# Nanobody mutations against a DUF35 domain-containing protein

The target is a DUF35 domain-containing protein from Erysipelotrichaceae.

Target sequence: MKRYTKNNHPVQKCHATVIGTSEQSYTPVPGYEPSRPLYEIQFETPDGPISFEVSRFAFPLLESGMKGELVWQGPDIISFEPWIQ

Starting nanobody, numbered sequentially along the chain: EVQLVESGGGLVKPGGSLRLSCAASGFTVSNYIMAWFRQAPGKEREFVSKINFDGSTKYADSVKGRFTISRDNAKNSLYLQMNSLRAEDTAVYYCARLTLGSPDYNPIWGQGTLVTVSS

The two are predicted to dock like this:
Amino acid sequence: MKRYTKNNHPVQKCHATVIGTSEQSYTPVPGYEPSRPLYEIQFETPDGPISFEVSRFAFPLLESGMKGELVWQGPDIISFEPWIQ
Amino acid sequence: EVQLVESGGGLVKPGGSLRLSCAASGFTVSNYIMAWFRQAPGKEREFVSKINFDGSTKYADSVKGRFTISRDNAKNSLYLQMNSLRAEDTAVYYCARLTLGSPDYNPIWGQGTLVTVSS
Repeated sequence: MKRYTKNNHPVQKCHATVIGTSEQSYTPVPGYEPSRPLYEIQFETPDGPISFEVSRFAFPLLESGMKGELVWQGPDIISFEPWIQ
Repeated sequence: EVQLVESGGGLVKPGGSLRLSCAASGFTVSNYIMAWFRQAPGKEREFVSKINFDGSTKYADSVKGRFTISRDNAKNSLYLQMNSLRAEDTAVYYCARLTLGSPDYNPIWGQGTLVTVSS
């Protein structure tokens, strides 16, 4: 379990748009089940694109084009609250 | 406080129908992406369906054409109409509200309602 302190990475927030989603896995040993997939969401922000790992449960709920307030700290997404349009 | 309470699960024969309900409190369902997930014995919880802010919907391939998600904003509730049920639909069904928030990275879940499809 990772923990972050405010001293290492400030909490940041901005208006962002989901611009990409990806799911990747590999089979480390032929004939065995693939590794757990990596689920990643890419956001467009005023400072350029940024990507975060998200849970397998959140991943299917996000689609390209969704806009909202993105909050994060270092490598970890804290929240993305899609706006009602 | 945010709560999601599922109901409407039960025993049904293959080919039958069942309607699940999810009563939400502590927030307004139309302000969030809402979803159904399910978990069969010995398997990981999996996506079933979602409904977006504008009312558009998405379904897992395994349920498309048989299940319909809807919401009733006046009752602050989410529904899943399940038709043409099959044995592989047997699972605990969970209502979910999208959140990416730290520390858990997971949707907010209800307690679940059991659906058993058996002869």

All structures and binding effects here are computed predictions, not laboratory measurements.

## Round 1: N31->D

The binder's N31, in CDR1, rests against target I84, and the mutation turns its amide into an acid of similar size. N31->D is likely a wash for predicted binding, so the starting design remains the running best. D31 only grazes target I84, which suggests that this contact contributes little.

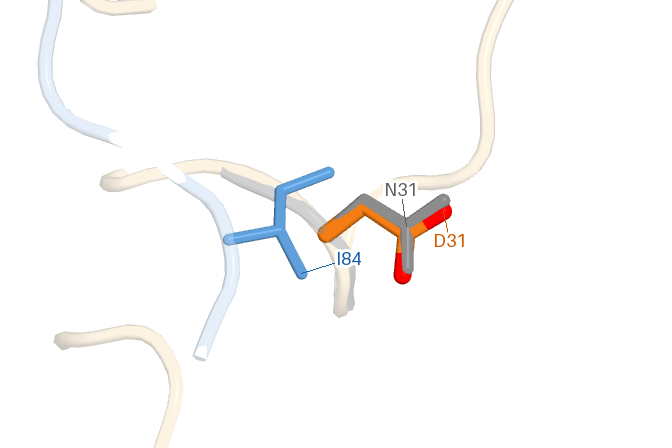
N31->D beside target I84, with the old binder overlaid on the new pose, the old side chain gray, the new one orange and the target blue. These views use one predicted model apiece and draw its polar contacts as dashes; a bond that most other predictions lack is treated as absent in the text.

## Round 2: I33->E/S102->I

The binder's I33, in CDR1, packs against target M66, while S102 in CDR3 just brushes target I77 and I78. Due to I33->E/S102->I, the predicted interaction is undermined, and both mutations are dropped.

The variant has no reliable pose. Placing a carboxylate against methionine could cost hydration without offering a polar partner, but neither mutation is tested alone.

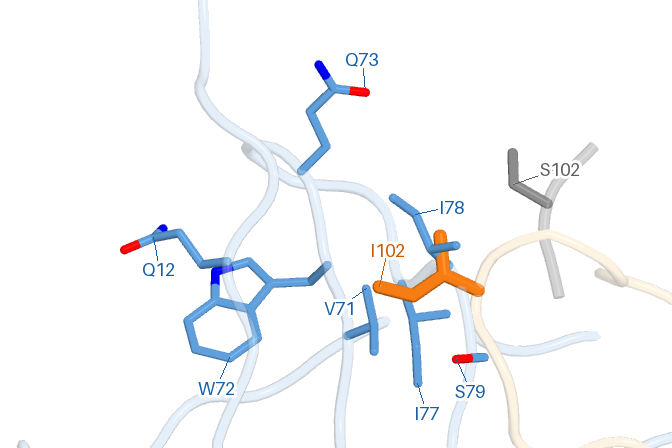
S102->I overlaid on the earlier pose, with target Q12, V71, W72, Q73, I77, I78 and S79.

## Round 3: N52->S

In CDR2, the binder's N52 hydrogen-bonds to target E63. Serine is also polar, but shorter. The computed call on N52->S is no real difference, and the running best stands.

S52 makes only glancing contact with target E63 and M66, so the hydrogen bond appears dispensable.

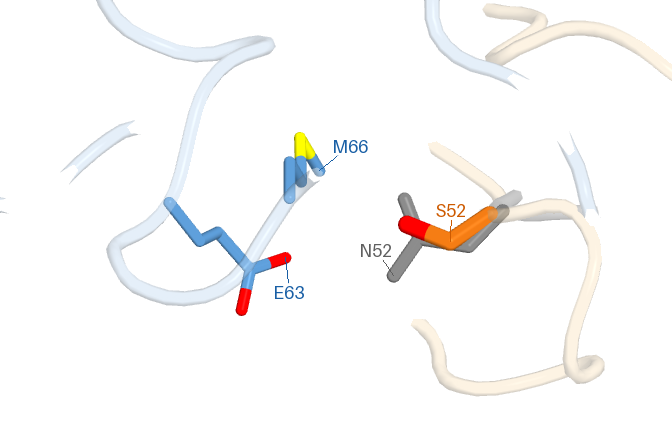
N52->S with target E63 and M66.

## Round 4: N52->F

The same binder asparagine, hydrogen-bonded to target E63, now becomes a large aromatic residue. N52->F is predicted to make the nanobody bind the target worse, and it is not kept.

No trustworthy pose emerges. Since serine is tolerated, a bulky nonpolar ring beside the target's glutamate is a likelier problem than the missing hydrogen bond.

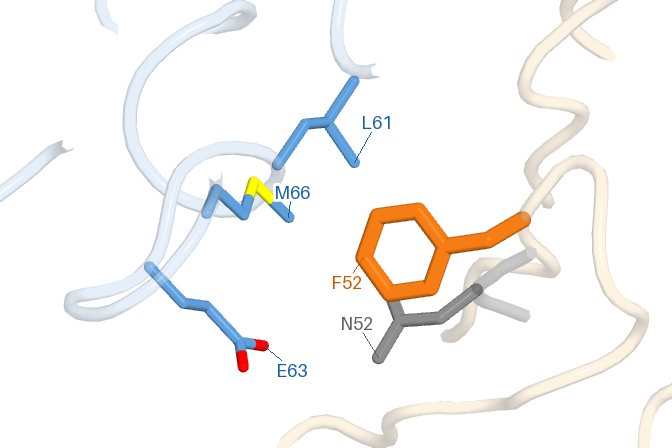
N52->F with target L61, E63 and M66.

## Round 5: P107->L

The binder's P107, late in CDR3, lies against target F57. The predicted consequence of P107->L is strengthened binding, and this variant becomes the running best.

L107 keeps the contact with target F57 and also reaches target A58 and L61. Leucine extends farther than proline's compact ring, so it probably covers more of this hydrophobic patch. Releasing proline's backbone constraint may also help.

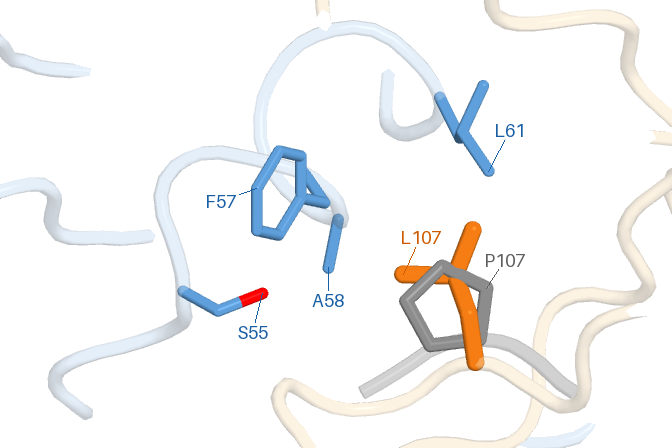
P107->L with target S55, F57, A58 and L61.

## Round 6: I33->V/K50->I

The binder's I33 touches target M66. Its K50, in CDR2, forms a salt bridge with target E63, lies along target L61 and hydrogen-bonds to that leucine's backbone. I33->V/K50->I greatly weakens predicted affinity for the target, and the pair is discarded.

The variant cannot be placed with confidence. Isoleucine can supply neither of lysine's polar interactions, which makes K50->I the stronger suspect, though this round does not separate the two mutations.

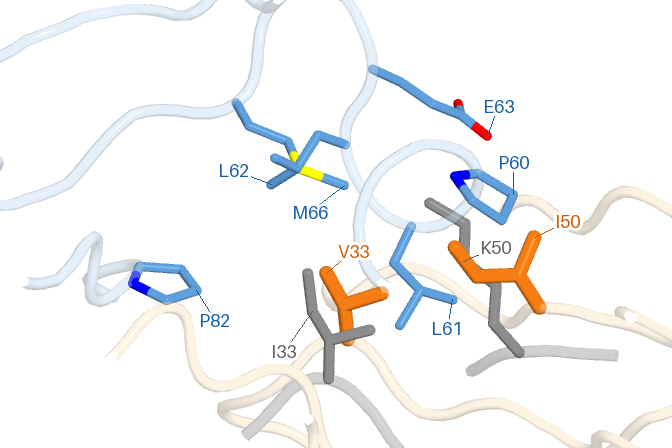
I33->V/K50->I with target P60, L61, L62, E63, M66 and P82.

## Round 7: Y105->G

In the running best, Y105 of CDR3 hydrogen-bonds through its backbone to target S55. Glycine removes the side chain entirely. Y105->G is likely a large improvement in predicted binding, and it is carried forward with L107.

G105 retains the hydrogen bond, while binder N31 loses its packing against target I84 and binder L107 its packing against target A58. These contacts do not explain the gain. Possibly glycine lets the loop adopt a backbone shape that is strained with tyrosine.

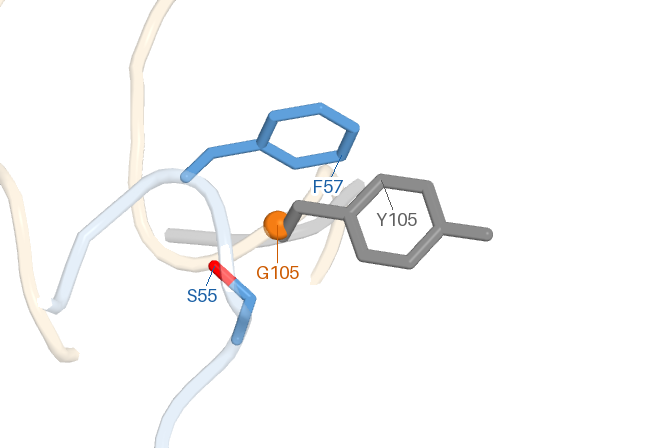
Y105->G with target S55 and F57.

## Round 8: I33->L/F53->Y

The binder's I33 sits against target M66, and F53 in CDR2 against target P82 and I84. With I33->L/F53->Y, the modelled interaction is essentially undisturbed, so the running best stays.

L33 contacts target L61 instead of M66, and Y53 keeps only target P82. Binder G101 gains a backbone hydrogen bond with target I78, while binder N52 loses its bond to target E63. The gains and losses may roughly cancel.

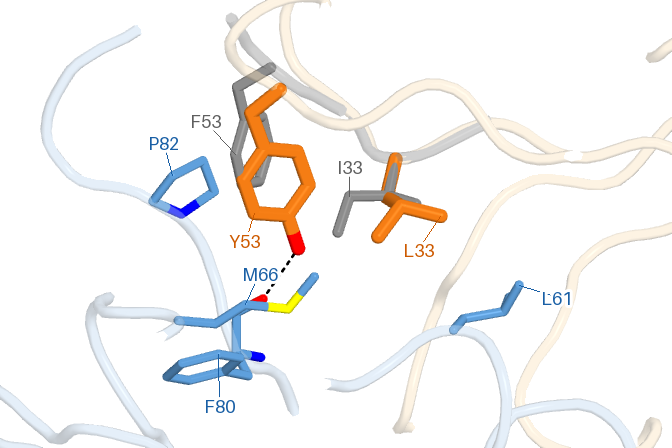
I33->L/F53->Y with target L61, M66, F80 and P82, the old binder overlaid on the new pose.

## Round 9: I33->L

Here the binder's I33, which contacts target M66, becomes leucine with no accompanying mutation. The computed call on I33->L is no appreciable difference, and isoleucine stays.

L33 touches both target L61 and M66, and binder N52 again loses its bond to target E63. Either isomer seems to suit this nonpolar spot. Comparison with round 8 also suggests that the extra hydroxyl on Y53 matters little.

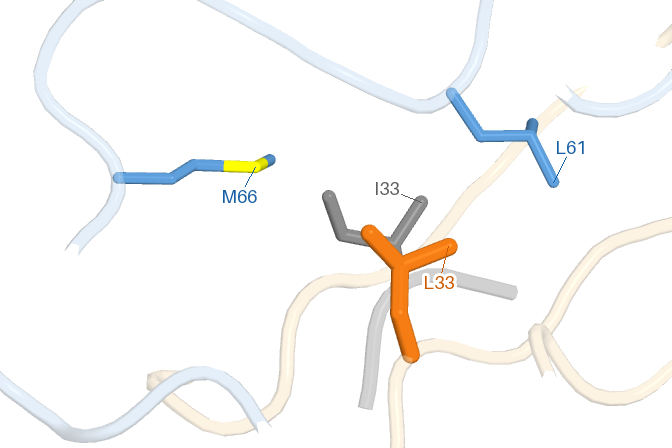
I33->L with target L61 and M66.

## Round 10: G101->S

The binder's G101, in CDR3, skims the target strand at I77, I78 and S79. G101->S is predicted to make the nanobody bind about the same, and it is not adopted.

S101 packs against target I78 and forms a backbone-to-backbone hydrogen bond with it. Binder I33, L100 and L107 pick up target L61, S79 and A58, respectively. However, L100 leaves target L62, and binder N52 loses its bond to target E63. Contacts appear to be redistributed with no net benefit.

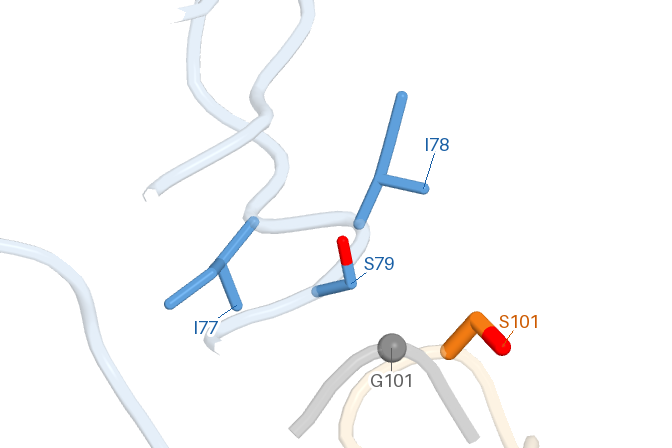
G101->S with target I77, I78 and S79.

## Round 11: A35->Y

The binder's A35, at the end of CDR1, meets L61 on a target helix. The predicted consequence of A35->Y is severely weakened binding, so alanine stays.

There is no dependable pose to inspect. If a methyl group already reaches target L61, a tyrosine ring probably has no room and forces the surfaces apart.

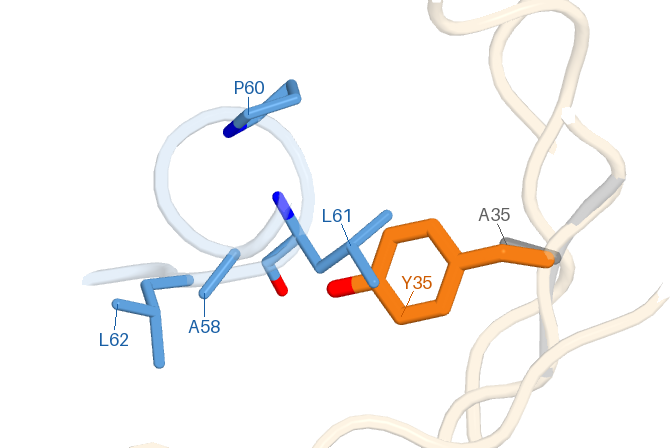
A35->Y overlaid on the earlier pose, with target A58, P60, L61 and L62.

## Round 12: L98->V

The binder's L98, at the base of CDR3, nestles among target A58, L61 and L62. L98->V sharply weakens predicted affinity for the target and is rejected.

The bound arrangement is uncertain. Valine is shorter and branches closer to the backbone, so it may fail to fill the hydrophobic space that leucine occupies.

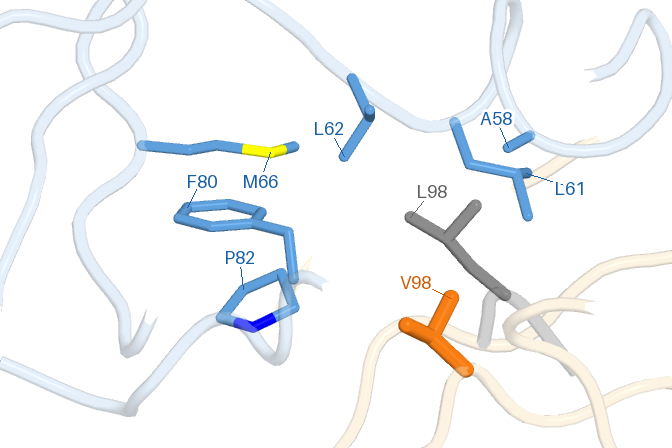
L98->V with target A58, L61, L62, M66, F80 and P82.

## Round 13: L98->I

Isoleucine preserves the size of the binder's L98, which contacts target A58, L61 and L62, but moves its branch point. L98->I is likely a major setback for predicted binding, and leucine remains.

I98 holds target L61 and L62 but misses A58, which binder L107 now touches. Binder K58 gains a salt bridge with target E63, and binder R45 loses its backbone hydrogen bond to target R56. Together with the valine result, this suggests that shape matters beyond volume, and that beta-branched side chains fit poorly here.

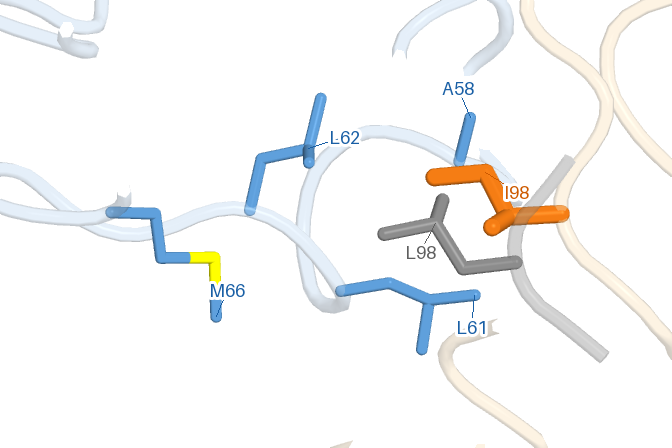
L98->I with target A58, L61, L62 and M66.

## Round 14: L107->W

The binder's L107 leans on target F57, and tryptophan puts a much larger hydrophobic group in its place. Due to L107->W, the predicted interaction is badly undermined, so L107 is retained.

No convincing pose is available. Leucine outperforms both proline and tryptophan, which suggests room for a medium aliphatic chain but not for a broad, rigid indole.

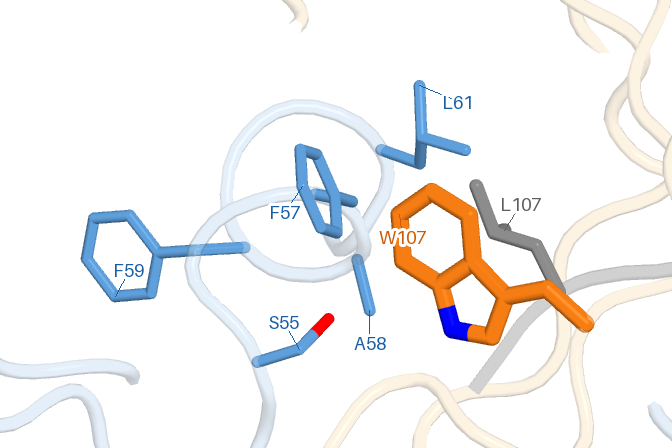
L107->W overlaid on the earlier pose, with target S55, F57, A58, F59 and L61.

## Round 15: N52->D/T99->D

The binder's N52 hydrogen-bonds to target E63, while T99 in CDR3 has no consistent contact with the target. The computed call on N52->D/T99->D is better, and both mutations join the running best.

D52 sits near the like charge of target E63, normally an unfavorable arrangement, and D99 hardly reaches target I78. Elsewhere, binder K58 gains a hydrogen bond to the backbone of target P60, and binder I33 and L100 gain packing against target L61 and S79, respectively. The aspartates' own contacts do not explain the result. A subtle repositioning may be responsible, and neither mutation can be credited individually.

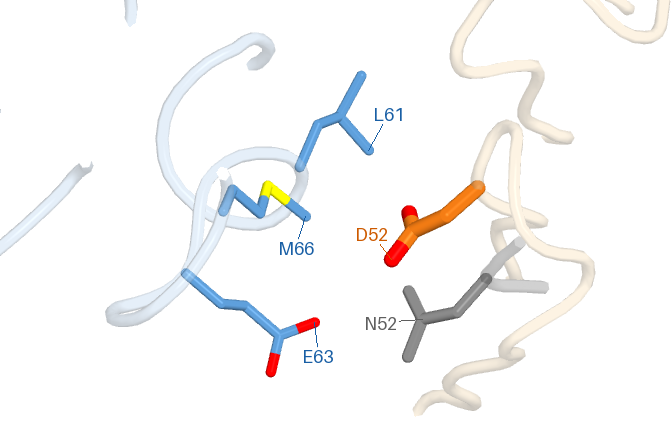
N52->D with target L61, E63 and M66.

## Round 16: N31->S/I33->V

In CDR1, the binder's N31 now only brushes target P82, while I33 packs against target L61 and M66. N31->S/I33->V leaves predicted affinity for the target about as is, and the running best is unchanged.

S31 remains marginal, and V33 only grazes target L61 and M66. Binder F37 gains contact with target L61, while binder L100 loses target S79 and binder G101 loses a backbone hydrogen bond with target I78. Valine's apparent acceptability here supports the inference that K50->I drives the loss in round 6.

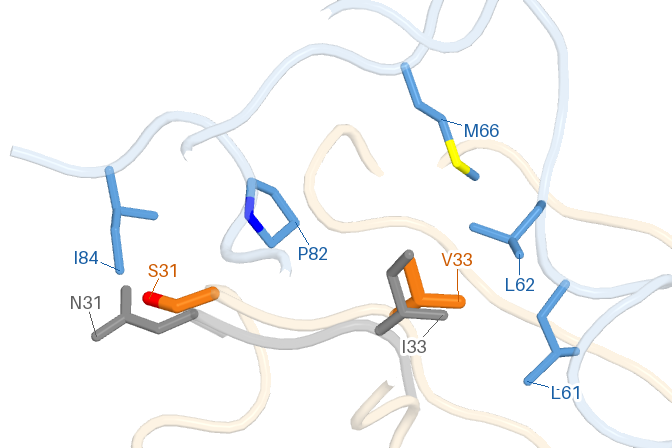
N31->S/I33->V with target L61, L62, M66, P82 and I84.

## Round 17: L98->F

The binder's L98, still among target A58, L61 and L62, becomes aromatic. L98->F is predicted to make the nanobody bind the target worse, and it is set aside.

F98 keeps target L61 and L62 and trades A58 for F80, while binder Y32 loses contact with target E81. The ring may be too large to settle where leucine does. Smaller, isomeric and larger replacements all fall short, pointing to a close shape requirement.

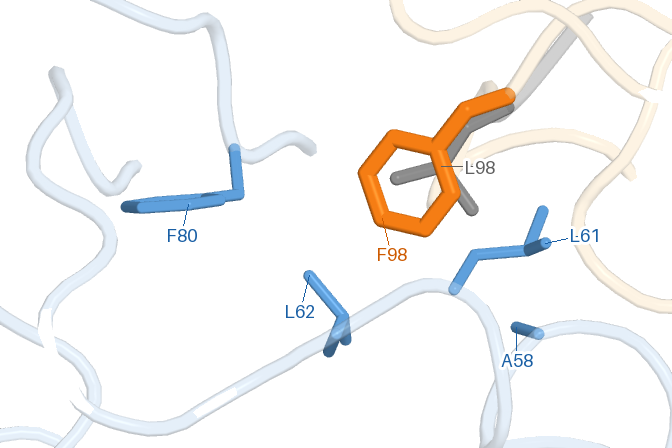
L98->F with target A58, L61, L62 and F80.

## Round 18: Y32->K/N106->Y

The binder's Y32, in CDR1, rests against target E81. Its N106, in CDR3, hydrogen-bonds to both the backbone and side chain of target S55 and touches target A58. The predicted consequence of Y32->K/N106->Y is weakened binding, and neither mutation is kept.

K32 finds no stable partner, despite carrying the opposite charge to target E81. Y106 spreads over target V54, S55, A58 and I77 but loses the hydrogen bonds. The added packing may not repay those bonds, or the loss of Y32 may matter more.

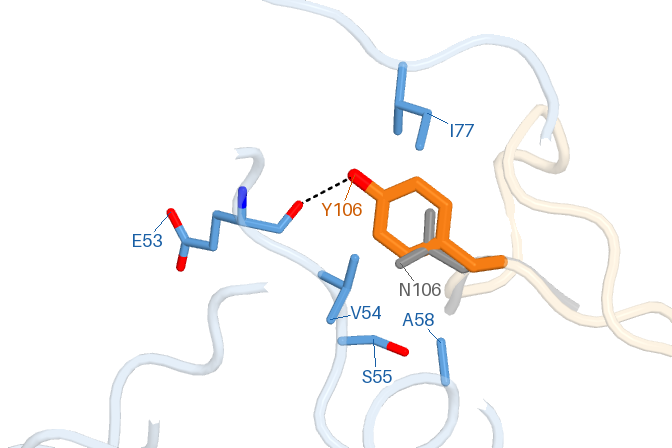
N106->Y with target E53, V54, S55, A58 and I77.

## The overall best design

The best design comes from round 15 and carries N52->D/T99->D/Y105->G/P107->L. It is predicted to bind far better than the starting nanobody, with moderate confidence in the modelled interface.

Final sequence: EVQLVESGGGLVKPGGSLRLSCAASGFTVSNYIMAWFRQAPGKEREFVSKIDFDGSTKYADSVKGRFTISRDNAKNSLYLQMNSLRAEDTAVYYCARLDLGSPDGNLIWGQGTLVTVSS

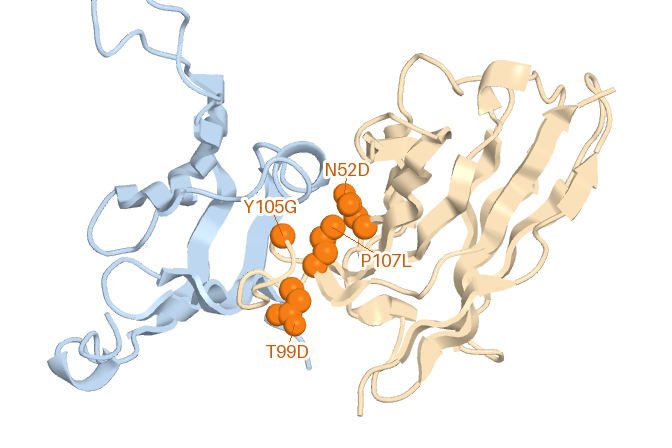
The whole final complex, with the target pale blue, the binder pale orange and side chains that differ from the start as orange spheres.

## What this target wants from a binder

The predictions favor closely fitted hydrophobic coverage of target F57, A58, P60, L61 and L62. On the binder, that means leucine at 98 and 107 and a small residue at 35. Framework aromatics F37, F47 and W109 complete this surface, and L100 extends it toward target I77 and S79, although these positions are never varied.

Around that patch, the favored design keeps polar partners: binder K50 for target E63 and the backbone of target L61, and binder N106 for target S55. Both are mutated only in pairs, so their individual importance is inferred. Binder E44 and R45 engage target R56 but remain untested.

The predictions strongly prefer glycine to tyrosine at binder position 105 and also favor aspartates at 52 and 99 together, for reasons their direct contacts leave open. Binder positions 31, 53 and 101 tolerate the modest changes tried, and 33 accepts isoleucine, leucine or valine.

The changes to avoid in the binder, by these predictions, are large aromatics at 35, 52 and 107, and valine, isoleucine or phenylalanine at 98. The paired mutations also argue for caution about replacing K50, N106 or Y32, or introducing E33 or I102.